# Shaping an antibody against cytochrome c biogenesis protein CcdA

The surface this antibody covers on bacterial cytochrome c biogenesis protein CcdA spans helices, strands and the loops beside them, mixing charged, polar and aromatic side chains. The binder is a 235-residue Fv, and each mutant is built on the best design so far. All structures, and the direction of every binding change, are computed predictions that no measurement has confirmed.

Target sequence: MSKIIVIFVTASSLDEARKIGQTLVEEGLVACCNIVQMVESIFKWQGKLNIEREVLMIFKTREEKFDTVEKRIKQLHSYEVPEIIAIPITQGSKSYLDWVVNQVTA

Starting design: VH: EVQLVQSGAEVKKPGASVKVSCKASGYTSLGFYIHWVRQAPGQGLEWIGGIYALTGTAYYRRKFQGRVTMTADTSTSTVYMELSSLRSEDTAVYYCARVRHFFPGSYRYFDYWGQGTLVTVSS VL: DVQVTQSPSSLSASVGDRVTITCRSSQSLSDIYGRNYLSWYLHKPGKAPQLLIYDTSNRASGVPDRFSGSGSGTDFTLTISSLQPEDFATYYCLQTLENLATFGQGTKVEIK

Co-folded model of the target and the binder:
Amino acid sequence: MSKIIVIFVTASSLDEARKIGQTLVEEGLVACCNIVQMVESIFKWQGKLNIEREVLMIFKTREEKFDTVEKRIKQLHSYEVPEIIAIPITQGSKSYLDWVVNQVTA
Amino acid sequence: EVQLVQSGAEVKKPGASVKVSCKASGYTSLGFYIHWVRQAPGQGLEWIGGIYALTGTAYYRRKFQGRVTMTADTSTSTVYMELSSLRSEDTAVYYCARVRHFFPGSYRYFDYWGQGTLVTVSS
Amino acid sequence: DVQVTQSPSSLSASVGDRVTITCRSSQSLSDIYGRNYLSWYLHKPGKAPQLLIYDTSNRASGVPDRFSGSGSGTDFTLTISSLQPEDFATYYCLQTLENLATFGQGTKVEIK
């Protein structure tokens, strides 16, 4: 049984997030994409504190798809170094997790 | 290295249209912005508009609204700018330029430029 | 539309002089976080424009440290601390607020 992961990806705009999410779902790389339309990102860059508005994408997919998903996102993403990180789903409703597995291509 | 290569020079008559291409080469994602800038003889730089290649969403300077169309072909990493109803005042060197995004917080600025395309409109 | 106006339109200076070019915007170029959407470019005949300064004050890669930028809101400056022979060019500011862009009219710098 492959484990299921949540992948977090931030994007520069809602248009970008919608396109990436739709593409990955249509290609069967992820089961779904939730979009949080605004997050504030606080970080240092070039010695300066930055506060930026971004959009957060939340994907669910099989663990073994991470490398393929990462590669595809990098092909679509406006950032040269996009945030793409994953955590395992340790618990979830069986019917939902079964649905996730069935939506992701082998 | 990312490079922007534009199509060759064009000579057009008044009233015609011109379509200039800008091909990104090297490591290029589809999520990039291409902007178009021109310089007429004896004039300064003039921004025409820009396009987000991933979605094809374009935004134009008001002066050009209705005469300019920008499109993207993501399969070839190529962006096009078409300017219609040409006048002699449209004679200029047309540049494409890319906005660089390392990660969030990058501001819009043009760090990669095409070599320029001379468009001559003569009666 | 946002308008940006440079001053002066042209200037002549000697090698080694300090040169200051100003750019004034018709609207604030600041976002709610205090970021200013202004960049500076150098343009020589027959060449593509070259980025000098982005985000008001950050030098682009490979740009000599004699170039510096400052300002906020509606008023911005480009300073060349010690003019060199290769700095003969036309300089432009560019505002990029809200996916729209406007160049200043340019400042031609001529070496005496």

Residues are numbered sequentially along each chain, not by an antibody numbering scheme.

## 1. Heavy-chain Ser29 and Phe103

When glycine in place of heavy-chain Ser29 and asparagine in place of heavy-chain Phe103 are modeled, the complex is destabilized. Neither the starting design nor this mutant settles into a reliable position on CcdA, so contacts cannot explain the effect of these CDR-H1 and CDR-H3 replacements. Both are dropped.

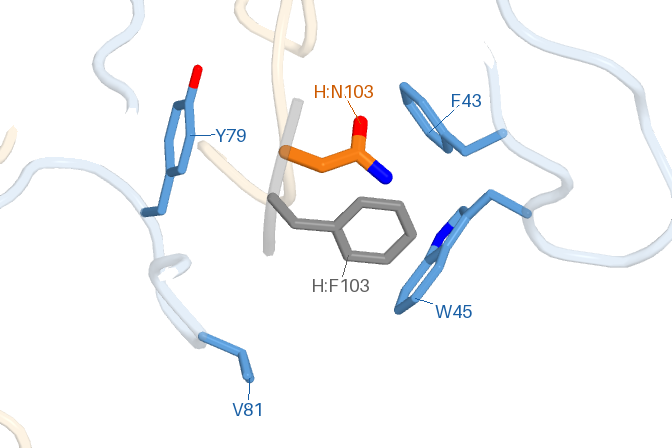
Asparagine (orange) in place of heavy-chain Phe103 (gray), with target Phe43, Trp45, Tyr79 and Val81 in blue. The close-ups each come from a single predicted structure, whose polar contacts are dashed; only those that persist from model to model count as bonds in the text.

## 2. Heavy-chain Leu54

The mutant with asparagine in place of heavy-chain Leu54 has weaker predicted binding than the starting design. This CDR-H2 position trades a hydrophobic side chain for a polar one, but the binding geometry is too uncertain to say what it touches. Leucine stays.

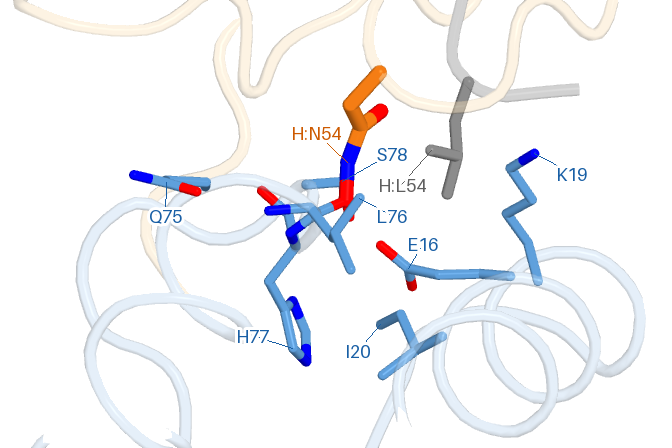
Asparagine in place of heavy-chain Leu54, with target residues including Glu16, Lys19, Ile20 and Leu76.

## 3. Heavy-chain Tyr52

Histidine in place of heavy-chain Tyr52 is predicted to leave the antibody binding about as tightly. The smaller ring in CDR-H2 yields no trustworthy placement on the target, and the starting design remains the best so far.

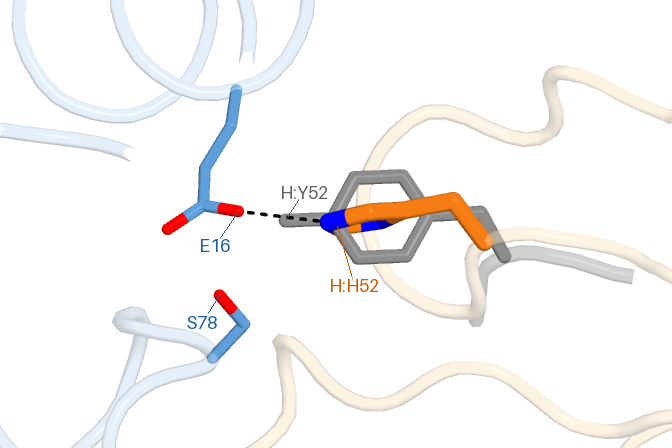
Histidine in place of heavy-chain Tyr52, with target Glu16 and Ser78.

## 4. Heavy-chain Pro104

When arginine in place of heavy-chain Pro104 is modeled, the complex is greatly stabilized. The antibody now has a well-defined position. From CDR-H3, the arginine forms salt bridges with target Glu54 and Glu83, hydrogen-bonds to Ser41, and lies against Phe43, Glu54 and Tyr79. A long side chain with a positive tip suits this acidic, aromatic patch and probably anchors the loop. Arginine is carried forward.

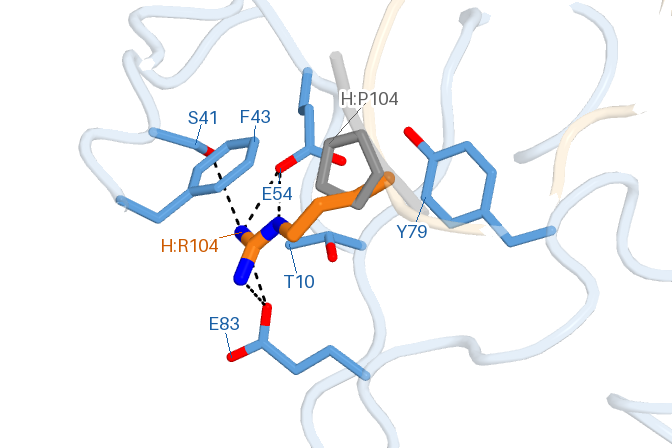
Arginine in place of heavy-chain Pro104, with target Ser41, Phe43, Glu54, Tyr79 and Glu83.

## 5. Heavy-chain His101 and Phe102, light-chain Asn58

This mutant has tyrosine in place of heavy-chain His101, lysine in place of heavy-chain Phe102 and glutamate in place of light-chain Asn58, and its predicted binding is far weaker than that of the best design so far.

Tyrosine keeps the backbone hydrogen bond to target Glu80, and glutamate turns a hydrogen bond with target Lys48 into a salt bridge. Lysine, however, only grazes Glu80, where phenylalanine rests against target Trp45, Glu80 and Val81 and makes backbone hydrogen bonds. Heavy-chain Arg100 also loses its salt bridge to Glu80. CDR-H3 may be unsettled, though no single replacement can be blamed. None is kept.

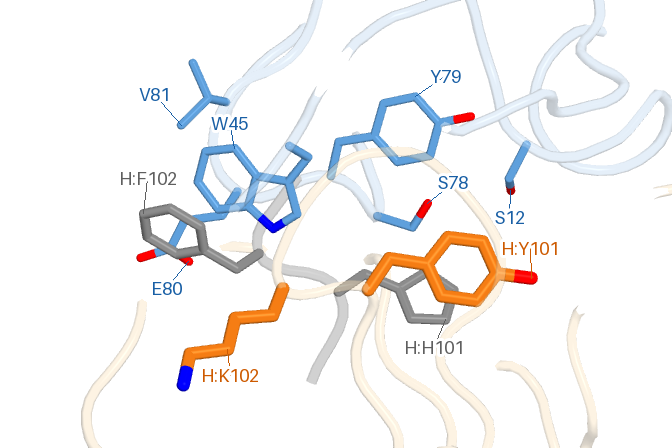
Tyrosine and lysine in place of heavy-chain His101 and Phe102, with target Trp45, Tyr79, Glu80 and Val81.

## 6. Heavy-chain Phe103 and Gly105, light-chain Arg35

Histidine in place of heavy-chain Phe103, alanine in place of heavy-chain Gly105 and histidine in place of light-chain Arg35 are expected to loosen binding. Heavy-chain His103 still meets target Phe43 and Trp45, now joined by the alanine, but misses Val81. The light-chain histidine exchanges a salt bridge with target Glu52 for hydrogen bonds to Glu52 and the Ile51 backbone. Heavy-chain Arg104 shifts its hydrogen bond from target Ser41 to Thr10. Poorer hydrophobic packing is one possible cause, and the set is dropped.

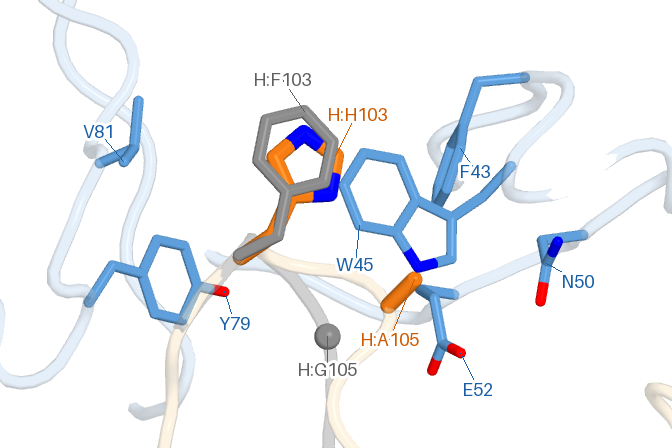
Histidine and alanine in place of heavy-chain Phe103 and Gly105, with target Phe43, Trp45, Glu52 and Val81.

## 7. Heavy-chain Tyr33, Arg104 and Gly105

When the heavy chain is modeled with threonine in place of Tyr33, asparagine in place of Arg104 and aspartate in place of Gly105, the complex is severely destabilized. The antibody no longer docks reliably. The original tyrosine and glycine only brush the target, so a plausible reading is that removing a positive charge and adding a negative one suits the patch around target Glu54 poorly. All three are discarded.

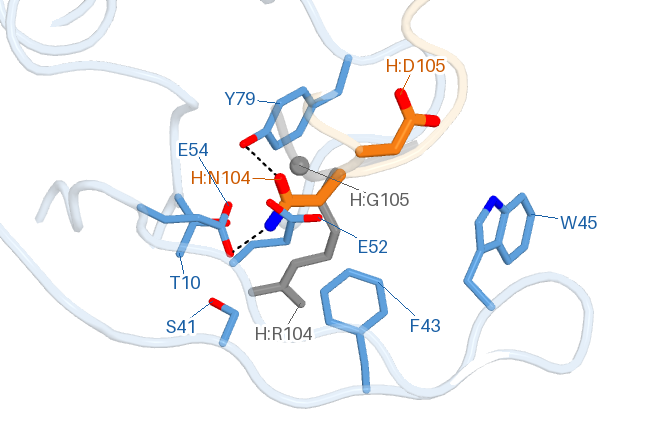
Asparagine and aspartate in place of heavy-chain Arg104 and Gly105, with target Ser41, Phe43, Glu52 and Glu54.

## 8. Light-chain Tyr33

With phenylalanine in place of light-chain Tyr33, computed binding is weaker than that of the best design so far. The CDR-L1 ring still sits against target Glu40 and Ile51, but without its hydroxyl it cannot hydrogen-bond to Glu40. That loss seems to outweigh gains elsewhere, including a salt bridge from heavy-chain Arg98 to target Glu80. Tyrosine stays.

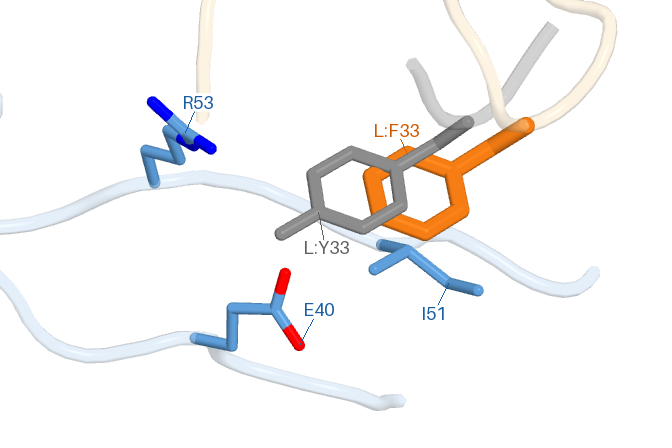
Phenylalanine in place of light-chain Tyr33, with target Glu40, Ile51 and Arg53.

## 9. Light-chain Arg35

Tyrosine in place of light-chain Arg35 is predicted to leave the antibody binding less tightly. The salt bridge with target Glu52 gives way to hydrogen bonds with the backbone of target Leu49 and Asn50. Meanwhile, heavy-chain Phe103 loses touch with target Val81, and heavy-chain Ser106 loses its backbone hydrogen bond to Glu52. The bulky ring may disturb neighboring CDR-H3, and it is not adopted.

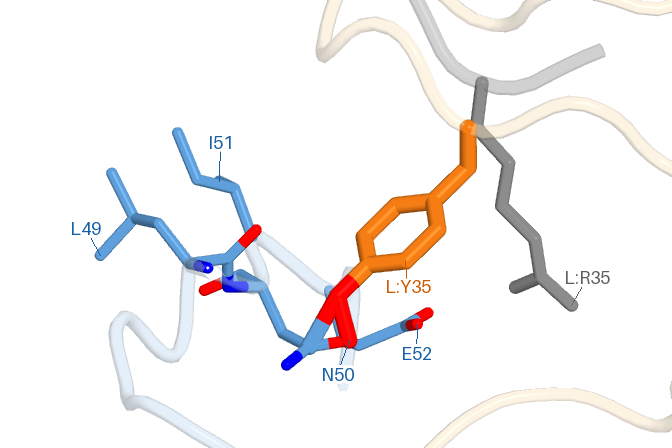
Tyrosine in place of light-chain Arg35, with target Leu49, Asn50, Ile51 and Glu52.

## 10. Heavy-chain Thr55

When isoleucine in place of heavy-chain Thr55 is modeled, the stability of the complex is essentially unaffected. Packing against target Asp15 and Lys19 survives, while hydrogen bonds to Asp15 from this position and heavy-chain Thr57 disappear. Those bonds apparently add little, perhaps because water can satisfy the aspartate instead. Threonine is retained.

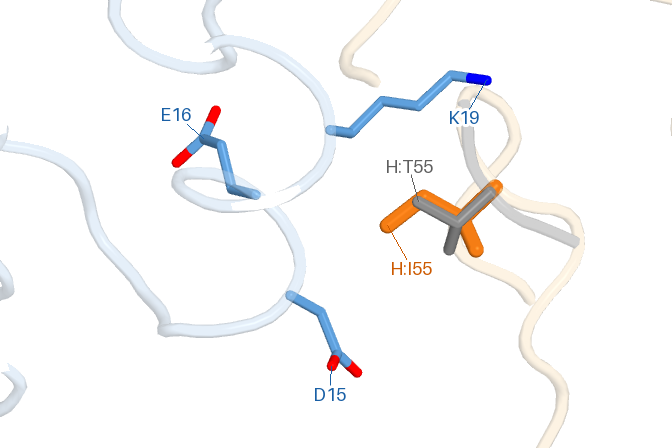
Isoleucine in place of heavy-chain Thr55, with target Asp15, Glu16 and Lys19.

## 11. Heavy-chain Arg104 and light-chain Tyr33

Here the mutant carries valine in place of heavy-chain Arg104 and aspartate in place of light-chain Tyr33, and its predicted binding is much weaker. Valine touches target Phe43, Glu52 and Glu54 but cannot replace the salt bridges or the Ser41 hydrogen bond. Aspartate loses contact with target Glu40 and brings a like charge near Glu52. Both probably match this acidic surface poorly, and neither is kept.

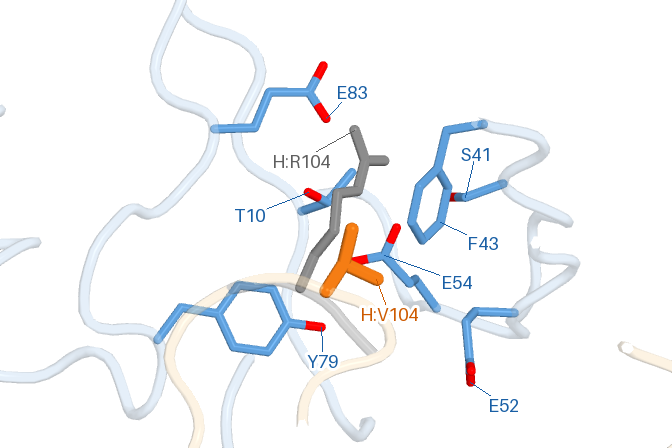
Valine in place of heavy-chain Arg104, with target Phe43, Glu52, Glu54 and Glu83.

## 12. Heavy-chain Arg104 and Gly105, light-chain Tyr33

Glycine in place of heavy-chain Arg104, proline in place of heavy-chain Gly105 and phenylalanine in place of light-chain Tyr33 are expected to leave binding far looser. The arginine's network shrinks to a glancing contact with target Tyr79, and proline's packing on target Glu52 and Glu54 does not appear to compensate. The phenylalanine, already unfavorable alone, holds only target Ile51. The set is rejected.

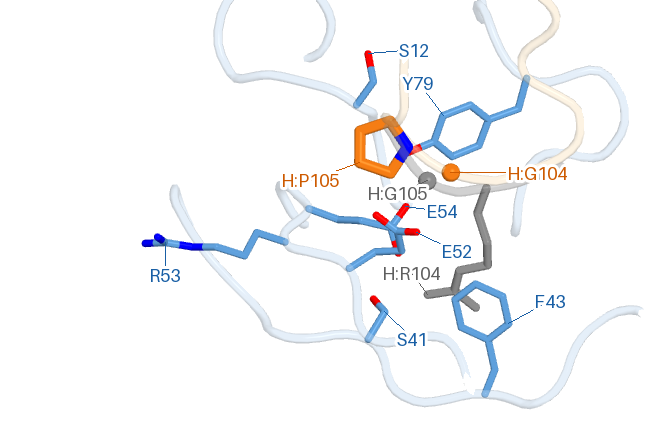
Glycine and proline in place of heavy-chain Arg104 and Gly105, with target Phe43, Glu52, Glu54 and Tyr79.

## 13. Heavy-chain Tyr52 and Thr55

When histidine in place of heavy-chain Tyr52 and valine in place of heavy-chain Thr55 are modeled, the complex is about as stable as before. Histidine gives up tyrosine's packing on target Glu16 but preserves the hydrogen bond, which may be the more useful contact. Valine rests against target Asp15 without bonding to it or reaching Lys19. The best design so far is unchanged.

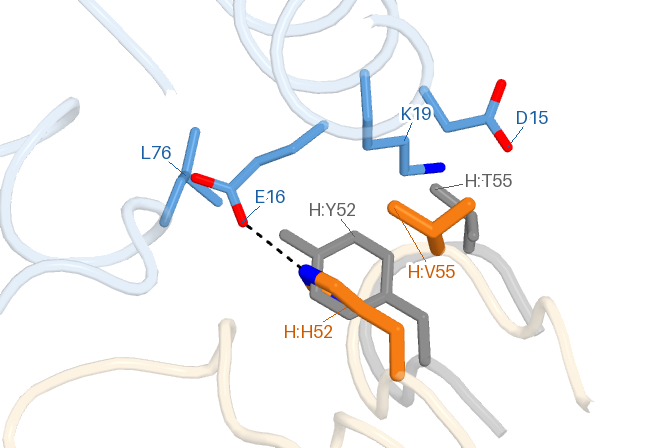
Histidine and valine in place of heavy-chain Tyr52 and Thr55, with target Asp15, Glu16, Lys19 and Leu76.

## 14. Heavy-chain Phe102 and light-chain Arg35

For the mutant with proline in place of heavy-chain Phe102 and asparagine in place of light-chain Arg35, predicted binding is stronger than that of the best design so far. Proline merely skims target Trp45, Glu80 and Val81, giving up phenylalanine's packing and backbone bonds. Asparagine swaps the salt bridge with target Glu52 for a hydrogen bond to the Ile51 backbone.

These local changes do not explain the gain. Proline may stiffen the loop, and new hydrogen bonds may help: heavy-chain Gly31 pairs with the backbone of target Leu76, and light-chain Tyr33 reaches target Arg53. Both replacements are carried forward, their separate contributions unknown.

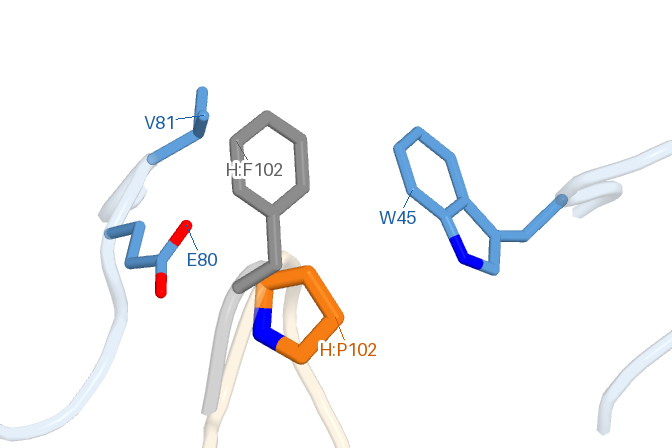
Proline in place of heavy-chain Phe102, with target Trp45, Glu80 and Val81.

## 15. Heavy-chain Tyr52

Leucine in place of heavy-chain Tyr52 is predicted to leave the antibody binding far less tightly. Leucine hardly reaches target Glu16 and cannot hydrogen-bond to it, and light-chain Tyr33 loses its bond to target Arg53. Since histidine is tolerated here, a polar partner for Glu16 seems to be what matters. Leucine is dropped.

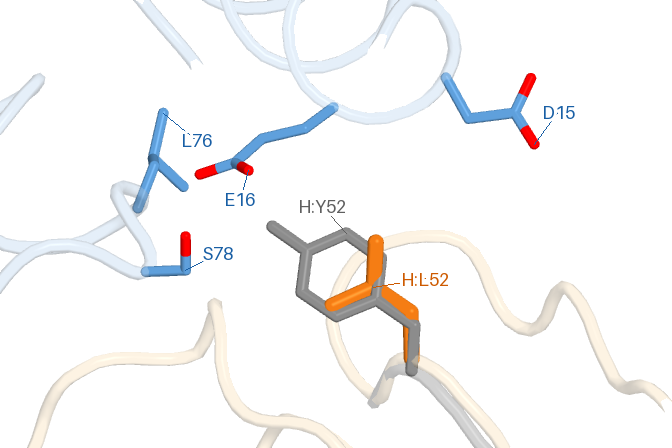
Leucine in place of heavy-chain Tyr52, with target Asp15, Glu16, Leu76 and Ser78.

## 16. Heavy-chain His101

When glutamine in place of heavy-chain His101 is modeled, the complex is essentially unaffected. Both residues lie against target Ser78 and Tyr79 and bond to Glu80 backbone to backbone, which likely makes them interchangeable. The replacement is not taken up from this mutant.

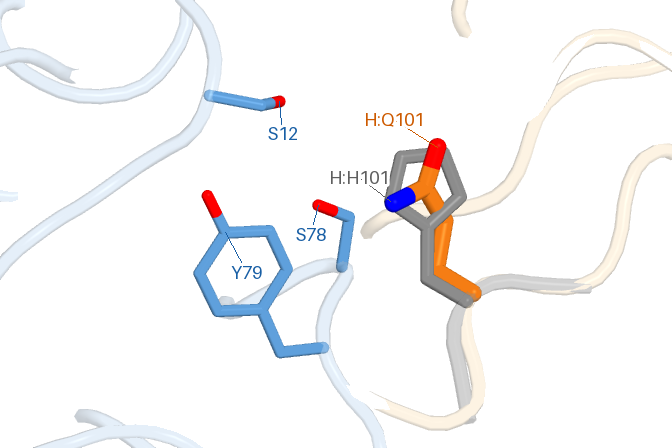
Glutamine in place of heavy-chain His101, with target Ser12, Ser78 and Tyr79.

## 17. Heavy-chain Leu30, Tyr52 and His101

This mutant's heavy chain has isoleucine in place of Leu30, glutamine in place of Tyr52 and glutamine in place of His101, and its computed binding is stronger than that of the best design so far. Isoleucine keeps the backbone bond to target Gln75 and adds packing on Leu76, while heavy-chain Ser29 settles against Gln75. Heavy-chain Gln52 maintains the hydrogen bond to target Glu16, and heavy-chain Gln101 repeats histidine's contacts. A snugger CDR-H1 could explain the gain, though the isoleucine is never tested alone. All three are kept.

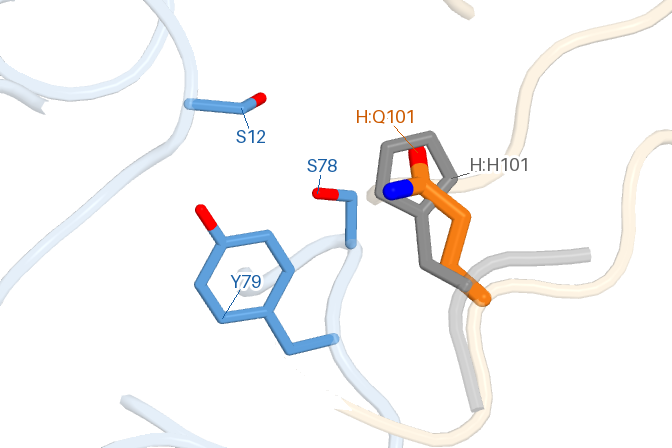
Glutamine in place of heavy-chain His101, beside target Ser12, Ser78 and Tyr79.

## What CcdA wants from a binder

The best design overall is mutant 17, predicted to bind far more strongly than the start. It carries heavy-chain Ile30, Gln52, Gln101, Pro102 and Arg104, plus light-chain Asn35.

Final design: VH: EVQLVQSGAEVKKPGASVKVSCKASGYTSIGFYIHWVRQAPGQGLEWIGGIQALTGTAYYRRKFQGRVTMTADTSTSTVYMELSSLRSEDTAVYYCARVRQPFRGSYRYFDYWGQGTLVTVSS VL: DVQVTQSPSSLSASVGDRVTITCRSSQSLSDIYGNNYLSWYLHKPGKAPQLLIYDTSNRASGVPDRFSGSGSGTDFTLTISSLQPEDFATYYCLQTLENLATFGQGTKVEIK

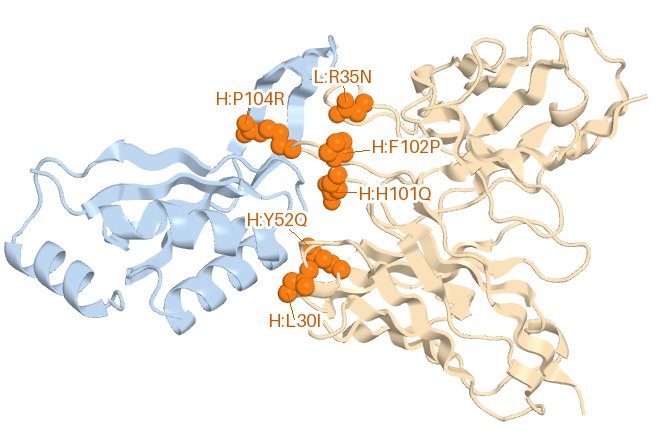
The whole final complex, with the target pale blue, the antibody pale orange and side chains that differ from the start as orange spheres.

Above all, the predictions favor arginine at heavy-chain 104, paired with target Glu54 and Glu83. Beside it, hydrophobic heavy-chain Phe103 covers target Phe43, Trp45 and Val81, while heavy-chain Arg100 and the backbone at 101 hold target Glu80. They also favor a hydrogen-bonding side chain at heavy-chain 52 for target Glu16, and tyrosine at light-chain 33 for target Glu40 and Arg53. Aliphatic residues at heavy-chain 30 and 54 cover target Leu76, and heavy-chain Pro102 with light-chain Asn35 is favored as a pair.

There is room to vary heavy-chain 55 among threonine, valine and isoleucine, and 101 between histidine and glutamine. The predictions argue against uncharged residues at heavy-chain 104, leucine at 52, asparagine at 54, phenylalanine at light-chain 33 and tyrosine at light-chain 35. Less directly, they also discourage placing acidic side chains near target Glu52 and Glu54.